Nanobody substitutions against the ethyl tert-butyl ether degradation protein EthD

The starting design was a 125-residue nanobody set against a largely helical face of EthD from Mycobacteriales. All structures and binding effects described here were computed, not measured.

Target: MSVHLIFCVKRLETISQEKFLDYWHNVHGPLVRERAEVLGILRYEQAHPVPGNPAGPIAQLRGAPDPFDGVASLWFESLEQFQAGGSTPEGRRAAGELLEDEKRFIDLEKSPLWLADDRVVV

Starting design: QVQLVESGGGSVQAGGSLRLSCAASGKTPRIQVFGWFRQAPGKEREGVAALQPIIELAYYADSVKGRFTVSLDNAKNTVYLQMNSLKPEDTALYYCAAATVAALRVLRPESYKYWGQGTQVTVSA

Folding the sequences together gives this model.
Amino acid sequence: MSVHLIFCVKRLETISQEKFLDYWHNVHGPLVRERAEVLGILRYEQAHPVPGNPAGPIAQLRGAPDPFDGVASLWFESLEQFQAGGSTPEGRRAAGELLEDEKRFIDLEKSPLWLADDRVVV
Amino acid sequence: QVQLVESGGGSVQAGGSLRLSCAASGKTPRIQVFGWFRQAPGKEREGVAALQPIIELAYYADSVKGRFTVSLDNAKNTVYLQMNSLKPEDTALYYCAAATVAALRVLRPESYKYWGQGTQVTVSA
């Protein structure tokens, strides 16, 4: 089964949430799309917060910390395909270009990123 | 579909200041980035400054950092280039440019589809 790269994003403090979400979807998104084949990305999704924070009461009951500003999900065919995309000169260039753009609007030190193996329960 | 009109060029002595303006009009796909370029006689057109209007992120060539400031008036769809501490080597024809698609390399002319006609800036010693 595919592997799932999860990226929980905090925006730079100098950027409003509205401007962050706009840039992320309309500027950064196309840059990822253009590089998806080189990097072996099968699917790329951005989870944007629902306006008004309707899950806020549920989070409060759990004593949860503030949510991230968004979550990026990327799927690869396999761990090997994920590693292969980042190992070619073209893949390294593509990954570096995406990282450079991320530095423009994402607080990378506060934005955890990890590789997951999805387990379907429902 | 996008029309760009520059203004504010002219002649100044070294150490002086000028402010260039670029008004965008016409059928408007959303402008993704504004750029300022310049071309001196015998040289290739080079990127000077750029502005990403969504997050108002400014980019500068090393040769102008600290002296030039790019800014935006969203209500007028107008980008400005404030040029301070001008030097004779800043003498050039200055162009405004716009792109309606995402671009990574915003100081490269190839990233831009729409161009103004240019305004002359002359800095005397």
């Amino acid at each position: 089964m595919s592997v799932h790269l999860i990226f929980c994003v905090k925006r730079l403090e100098t950027i409003s949430q509205e401007k962050f979400l706009d840039y992320w979807h309309n500027v950064h998104g196309p840059l990822v799309r253009e590089r998806a084949e080189v990097l072996g990305i099968l699917r790329y999704e951005q989870a944007h917060p629902v306006p008004g924070n309707p899950a806020g009461p549920i989070a409060q009951l759990r004593g949860a910390p503030d949510p991230f500003d968004g979550v990026a999900s990327l799927w690869f065919e396999s761990l090997e395909q994920f590693q292969a995309g980042g190992s070619t000169p073209e893949g390294r260039r593509a990954a570096g270009e995406l990282l450079e753009d991320e530095k423009r609007f994402i607080d990378l030190e506060k934005s955890p990123l990890w590789l997951a193996d999805d387990r379907v329960v429902v | 579909q996008v029309q760009l009109v520059e203004s504010g060029g002219g002649s100044v002595q070294a150490g002086g200041s000028l402010r260039l303006s670029c008004a965008a009009s016409g059928k408007t796909p959303r402008i993704q980035v504004f750029g300022w370029f310049r071309q001196a006689p015998g040289k290739e057109r080079e990127g000077v400054a750029a502005l990403q209007p969504i997050i108002e992120l400014a980019y500068y060539a090393d040769s102008v950092k600290g002296r030039f400031t790019v800014s935006l008036d969203n209500a007028k769809n107008t980008v400005y280039l404030q040029m301070n501490s001008l030097k004779p080597e800043d003498t050039a024809l200055y162009y405004c440019a716009a792109a309606t698609v995402a671009a990574l390399r915003v100081l490269r002319p190839e990233s831009y589809k729409y161009w103004g006609q240019g305004t002359q800036v002359t800095v005397s010693a």

Numbering runs sequentially along each chain; residues belong to the binder unless marked as the target's. In CDR1, R30 formed a salt bridge with target D22. In CDR2, Q52, I54 and I55 gathered around target Y23, E56 paired with target K19, and L57 and Y59 lay against target R104. In CDR3, A102 met target V27 and L31, and L104 met target E97. This design was the initial incumbent.

Trial 1 was F34Y/E56D. F34 had no lasting target contact, while E56 paired with target K19. The modelled interaction got stronger, and the variant became the incumbent. Neither new residue held a steady contact, but R105 gained a salt bridge to target E100, a possible indirect source of the improvement.

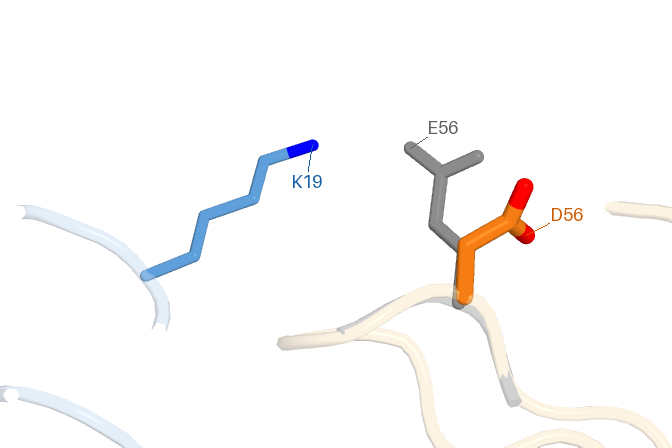
E56D near target K19, with the old side chain gray, the new one orange and target residues blue. Here and below, any dashes link polar atoms that lie close in one sampled model; the text goes by what most predictions agree on, which may be fewer bonds.

Trial 2, A103I/V106P, changed an alanine grazing target L31 and a valine without steady contact. It was predicted to be deleterious and was dropped. I103 only brushed target R104, and Y59 lost a hydrogen bond to that arginine. Proline restricts the backbone and may have shifted CDR3.

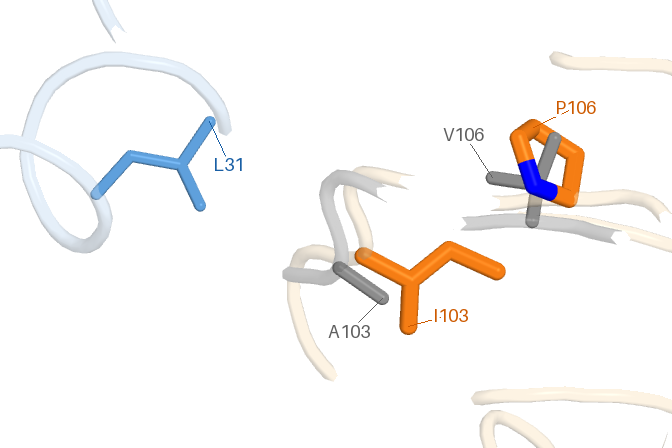
A103I/V106P with target L31.

Trial 3, I31V/V106P, replaced residues with no steady hold on the target. Its predicted effect was neutral, so the incumbent stayed. P106 grazed target R104. New hydrogen bonds, from Q32 to the target N26 backbone and from the A103 backbone to target R104, perhaps offset the loss of Y59's hydrogen bond and A102's contact with target V27.

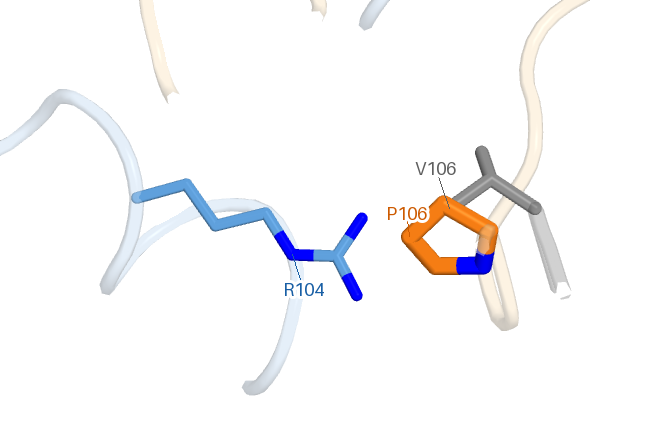
V106P beside target R104.

Trial 4 was Q32L/A103I. Q32 lightly touched target N26 and V27, and A103 target L31. The pair was predicted to boost binding and was carried forward. The new side chains still only skimmed target N26 and L31, though I55 gained contact with target R104. Since A103I also featured in trial 2, its value may depend on its partner.

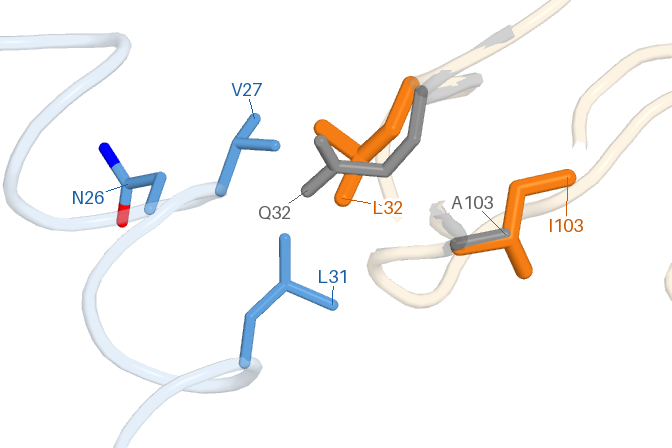
Q32L/A103I with target N26, V27 and L31.

Trial 5, R30I/L104F, changed the arginine paired with target D22 and a leucine that touched target E97 and hydrogen-bonded through its backbone to target R104. The variant was less likely to bind, by the model, and was set aside. F104 spread across target L31, E97 and E100, but the salt bridge and hydrogen bond disappeared. Wider packing apparently could not replace them.

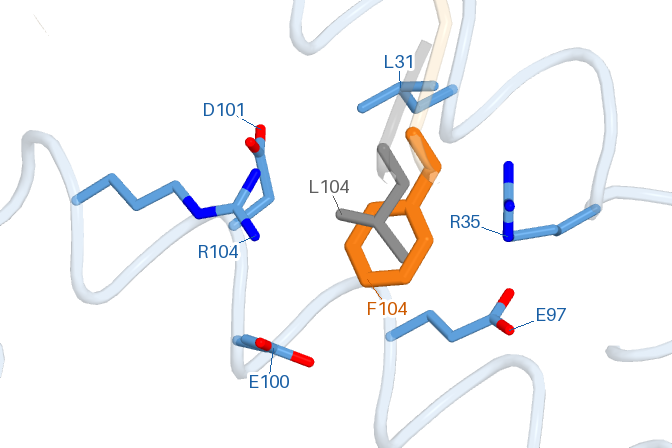
L104F among target L31, R35, E97, E100, D101 and R104.

Trial 6 was R30Y/D56E. In the incumbent, R30 paired with target D22, and D56 now showed a salt bridge to target K19. The modelled interaction got much weaker, and the incumbent stood. E56 kept its bridge, Y30 offered target D22 only an uncharged hydrogen bond, and I55 left target R104. Losing the positive charge plausibly contributed.

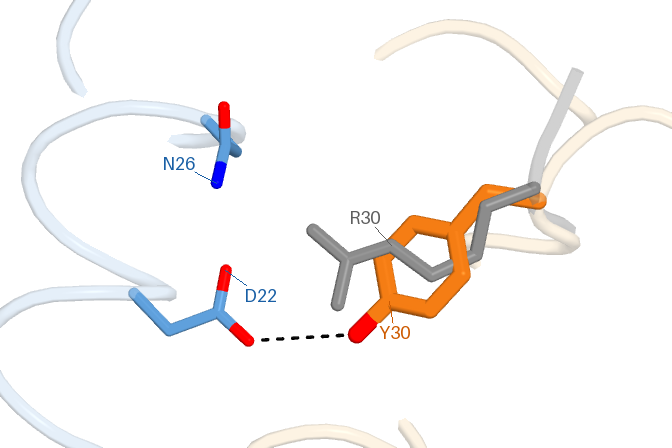
R30Y near target D22 and N26.

Trial 7 was I54L/I55L. I54 rested against target K19, D22 and Y23, and I55 against target I15, Y23 and R104. The substitutions were predicted to diminish binding and were not kept. L55 added target F105, but L54 lost target K19, and Y59's hydrogen bond went too. Leucine branches farther from the backbone than isoleucine, suggesting that shape mattered as well as hydrophobicity.

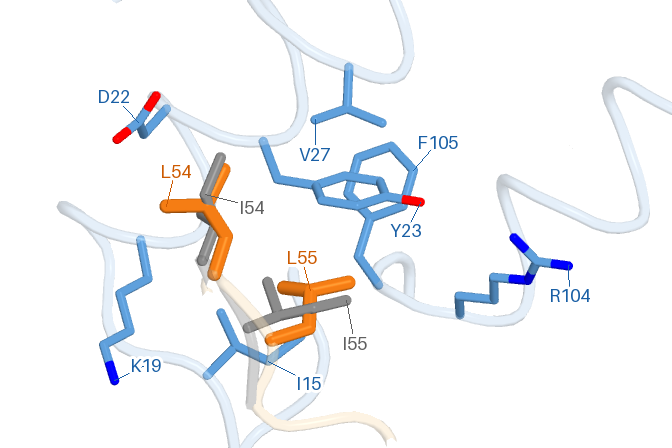
I54L/I55L with target I15, K19, D22, Y23, R104 and F105.

Trial 8, I54W/I55M, changed the same isoleucines flanking target Y23. It was predicted to be severely damaging and was discarded. The model could not place the nanobody reliably, leaving no contacts to interpret. Tryptophan's bulk or methionine's flexibility may have spoiled the fit.

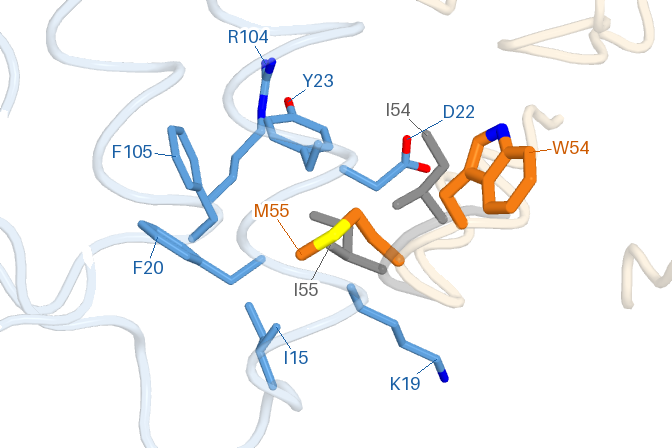
I54W/I55M with target I15, K19, D22, Y23 and R104.

Trial 9, I54Q/Y59G, replaced the isoleucine spanning target K19, D22 and Y23 and the tyrosine that leaned on and hydrogen-bonded to target R104. By the model, the variant was far less likely to bind, so it was dropped. Q54 retained only target Y23, G59 made no steady contact, and Q52 slipped off target Y23. L104 reached target L31, probably too little to compensate for the thinner CDR2 interface.

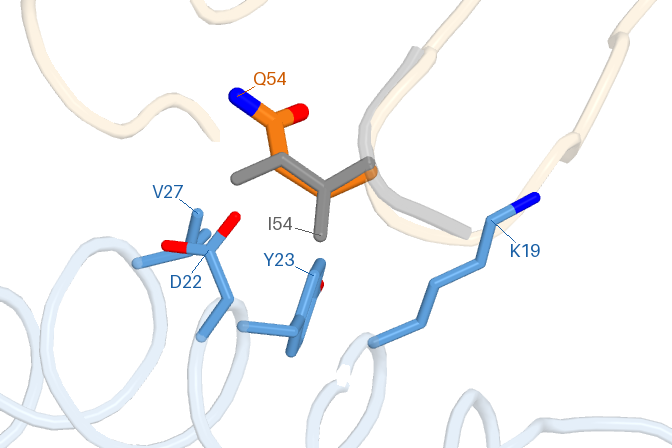
I54Q with target K19, D22, Y23 and V27.

Trial 10, R30H/R105Y, changed the arginines paired with target D22 and E100; R105 also sat near the like-charged target R104. A strongly deleterious effect was predicted, and the incumbent remained. H30 had no steady contact, Y105 lay against and hydrogen-bonded to target E97, and L104 lost its backbone hydrogen bond. Mostly neutral rings seemed poor replacements for cations facing acidic residues.

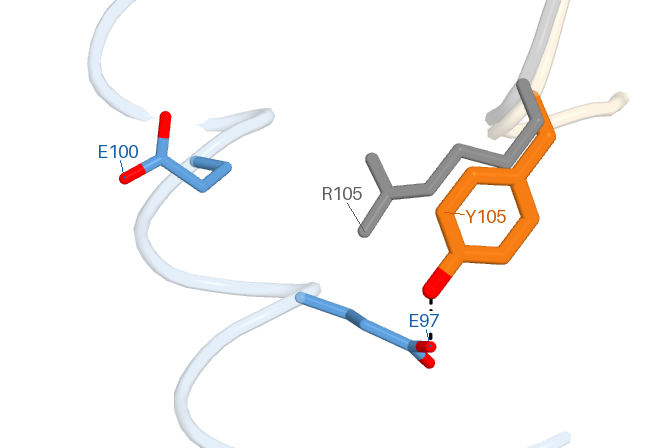
R105Y near target E97 and E100.

Trial 11 was I54Y/D56R, at positions that both contacted target K19. It was predicted to diminish binding sharply and was rejected. No dependable binding arrangement emerged. Tyrosine may have crowded the target helix, and arginine may have been repelled by the lysine.

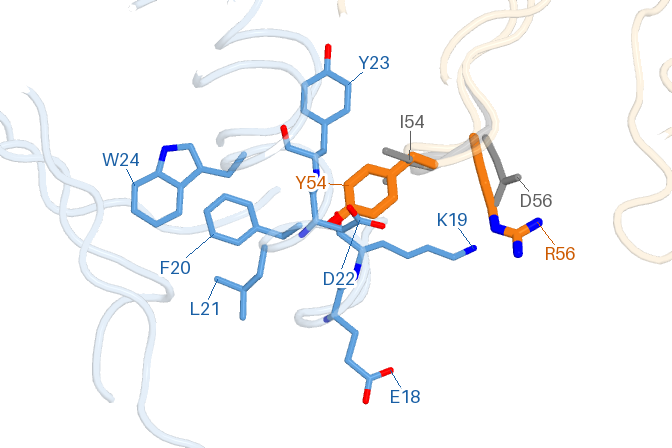
I54Y/D56R laid onto the incumbent's pose, with target K19, D22 and Y23.

Trial 12, Q52M/I55Y, replaced residues touching target Y23, with I55 also reaching target I15 and R104. The modelled interaction became far weaker, and neither substitution was kept. Both new residues met target Y23 and V27, Y55 hydrogen-bonded to target D22, and L57 reached target Y23. However, I54 lost its target contacts, suggesting that the loop had been displaced.

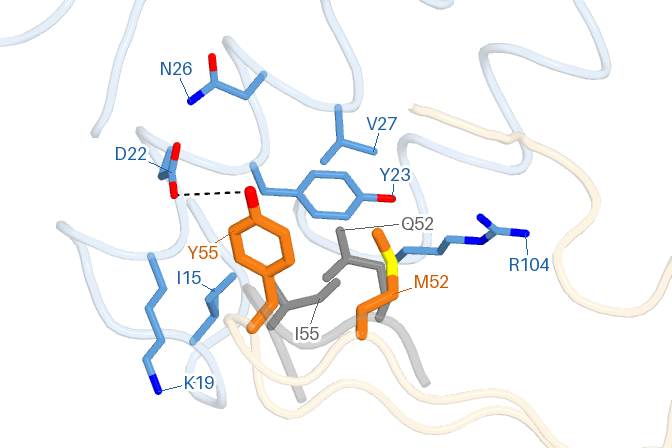
Q52M/I55Y with target I15, D22, Y23, V27 and R104.

Trial 13, L32Y/I103L, changed residues that skimmed target N26 and L31, respectively. The pair was predicted to be damaging and was set aside. Y32 settled against target N26 and V27, L103 still grazed target L31, and L104 replaced A102 in packing against that leucine. These contacts did not clearly explain the decline.

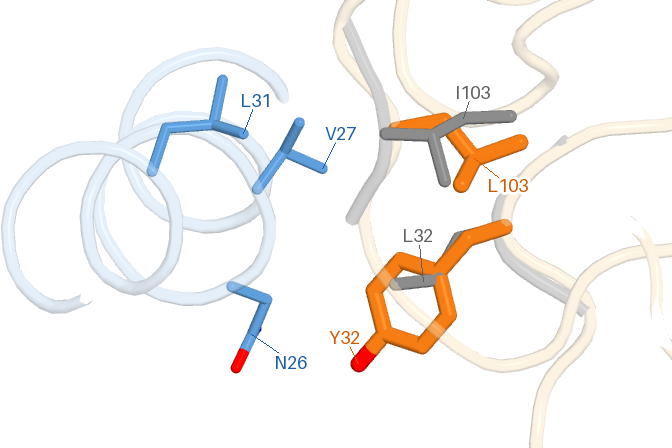
L32Y/I103L with target N26, V27 and L31.

Trial 14 was I55Q/L57Y. Both original residues lay against target R104, and I55 also met target I15 and Y23. The variant was much less likely to bind, by the model, and was discarded. Its placement was uncertain. A polar amide may have suited the hydrophobic patch poorly, though the larger Y57 could also have interfered.

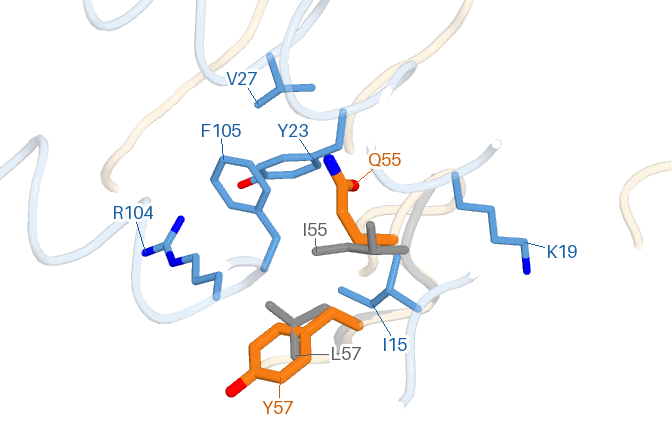
I55Q/L57Y laid onto the incumbent's pose, with target I15, Y23, R104 and F105.

Trial 15, L57T/R105L, replaced the leucine against target R104 and the arginine paired with target E100. The modelled interaction weakened, leaving the incumbent in place. Neither new residue held a contact, and I55 lost target R104. Reduced packing and the missing salt bridge were both plausible causes.

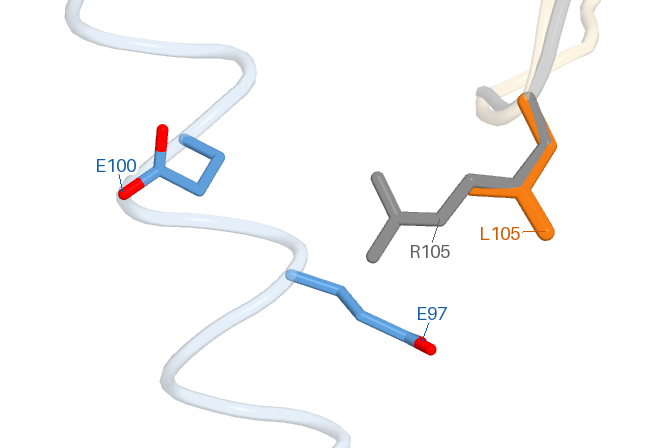
R105L near target E97 and E100.

Trial 16 was A58P/Y59H. A58 had no steady contact, while Y59 leaned on and hydrogen-bonded to target R104. The pair was predicted to be advantageous and became the incumbent. P58 made no steady contact, and H59 stayed against target R104 without the hydrogen bond. Q52 no longer packed against target Y23, but L104 gained target E100 and D101. Proline may have stiffened CDR2, or the smaller ring allowed closer seating.

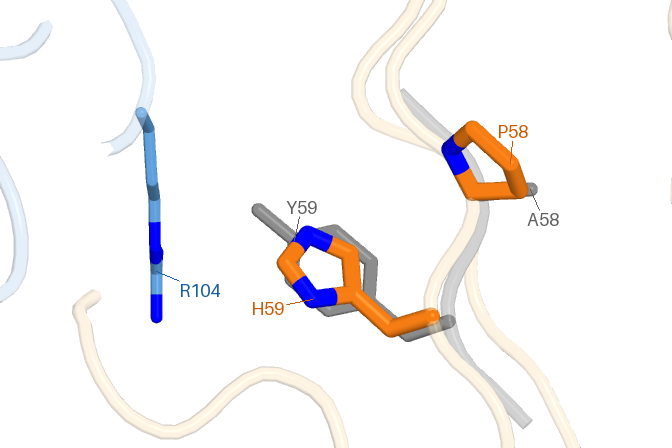
A58P/Y59H with target R104.

This variant, Q32L/F34Y/E56D/A58P/Y59H/A103I, was the overall best. It had a confidently modelled interface and was predicted to bind far better than the start.

Final design: QVQLVESGGGSVQAGGSLRLSCAASGKTPRILVYGWFRQAPGKEREGVAALQPIIDLPHYADSVKGRFTVSLDNAKNTVYLQMNSLKPEDTALYYCAAATVAILRVLRPESYKYWGQGTQVTVSA

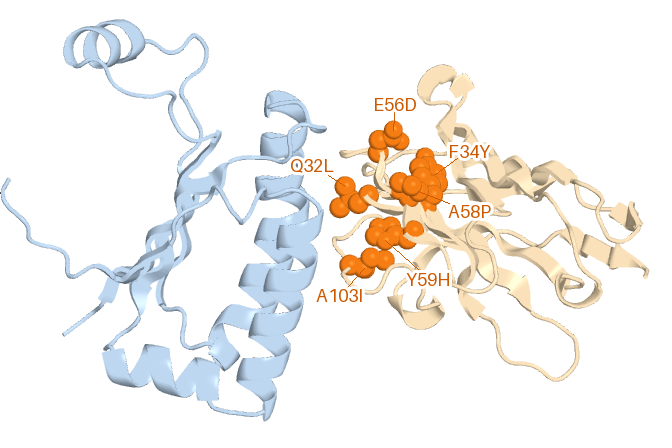
The whole final complex, with the target pale blue, the binder pale orange and side chains differing from the start as orange spheres.

Because substitutions came in pairs, individual preferences remained inferences. The predictions favored isoleucines at 54 and 55 around target Y23, with Q52 hydrogen-bonding to target Y23 and R104. They favored L57 and a ring at 59 against target R104, and arginines at 30 and 105 facing target D22 and target E97 and E100, respectively. In the best model, the small A102 fitted against target V27, P30 and L31, while L104 lay along target E97, E100 and D101 and offered its backbone to target R104. The predictions disfavored aromatic or polar replacements at 54 and 55, removal of either arginine, and extra packing gained at the expense of these contacts.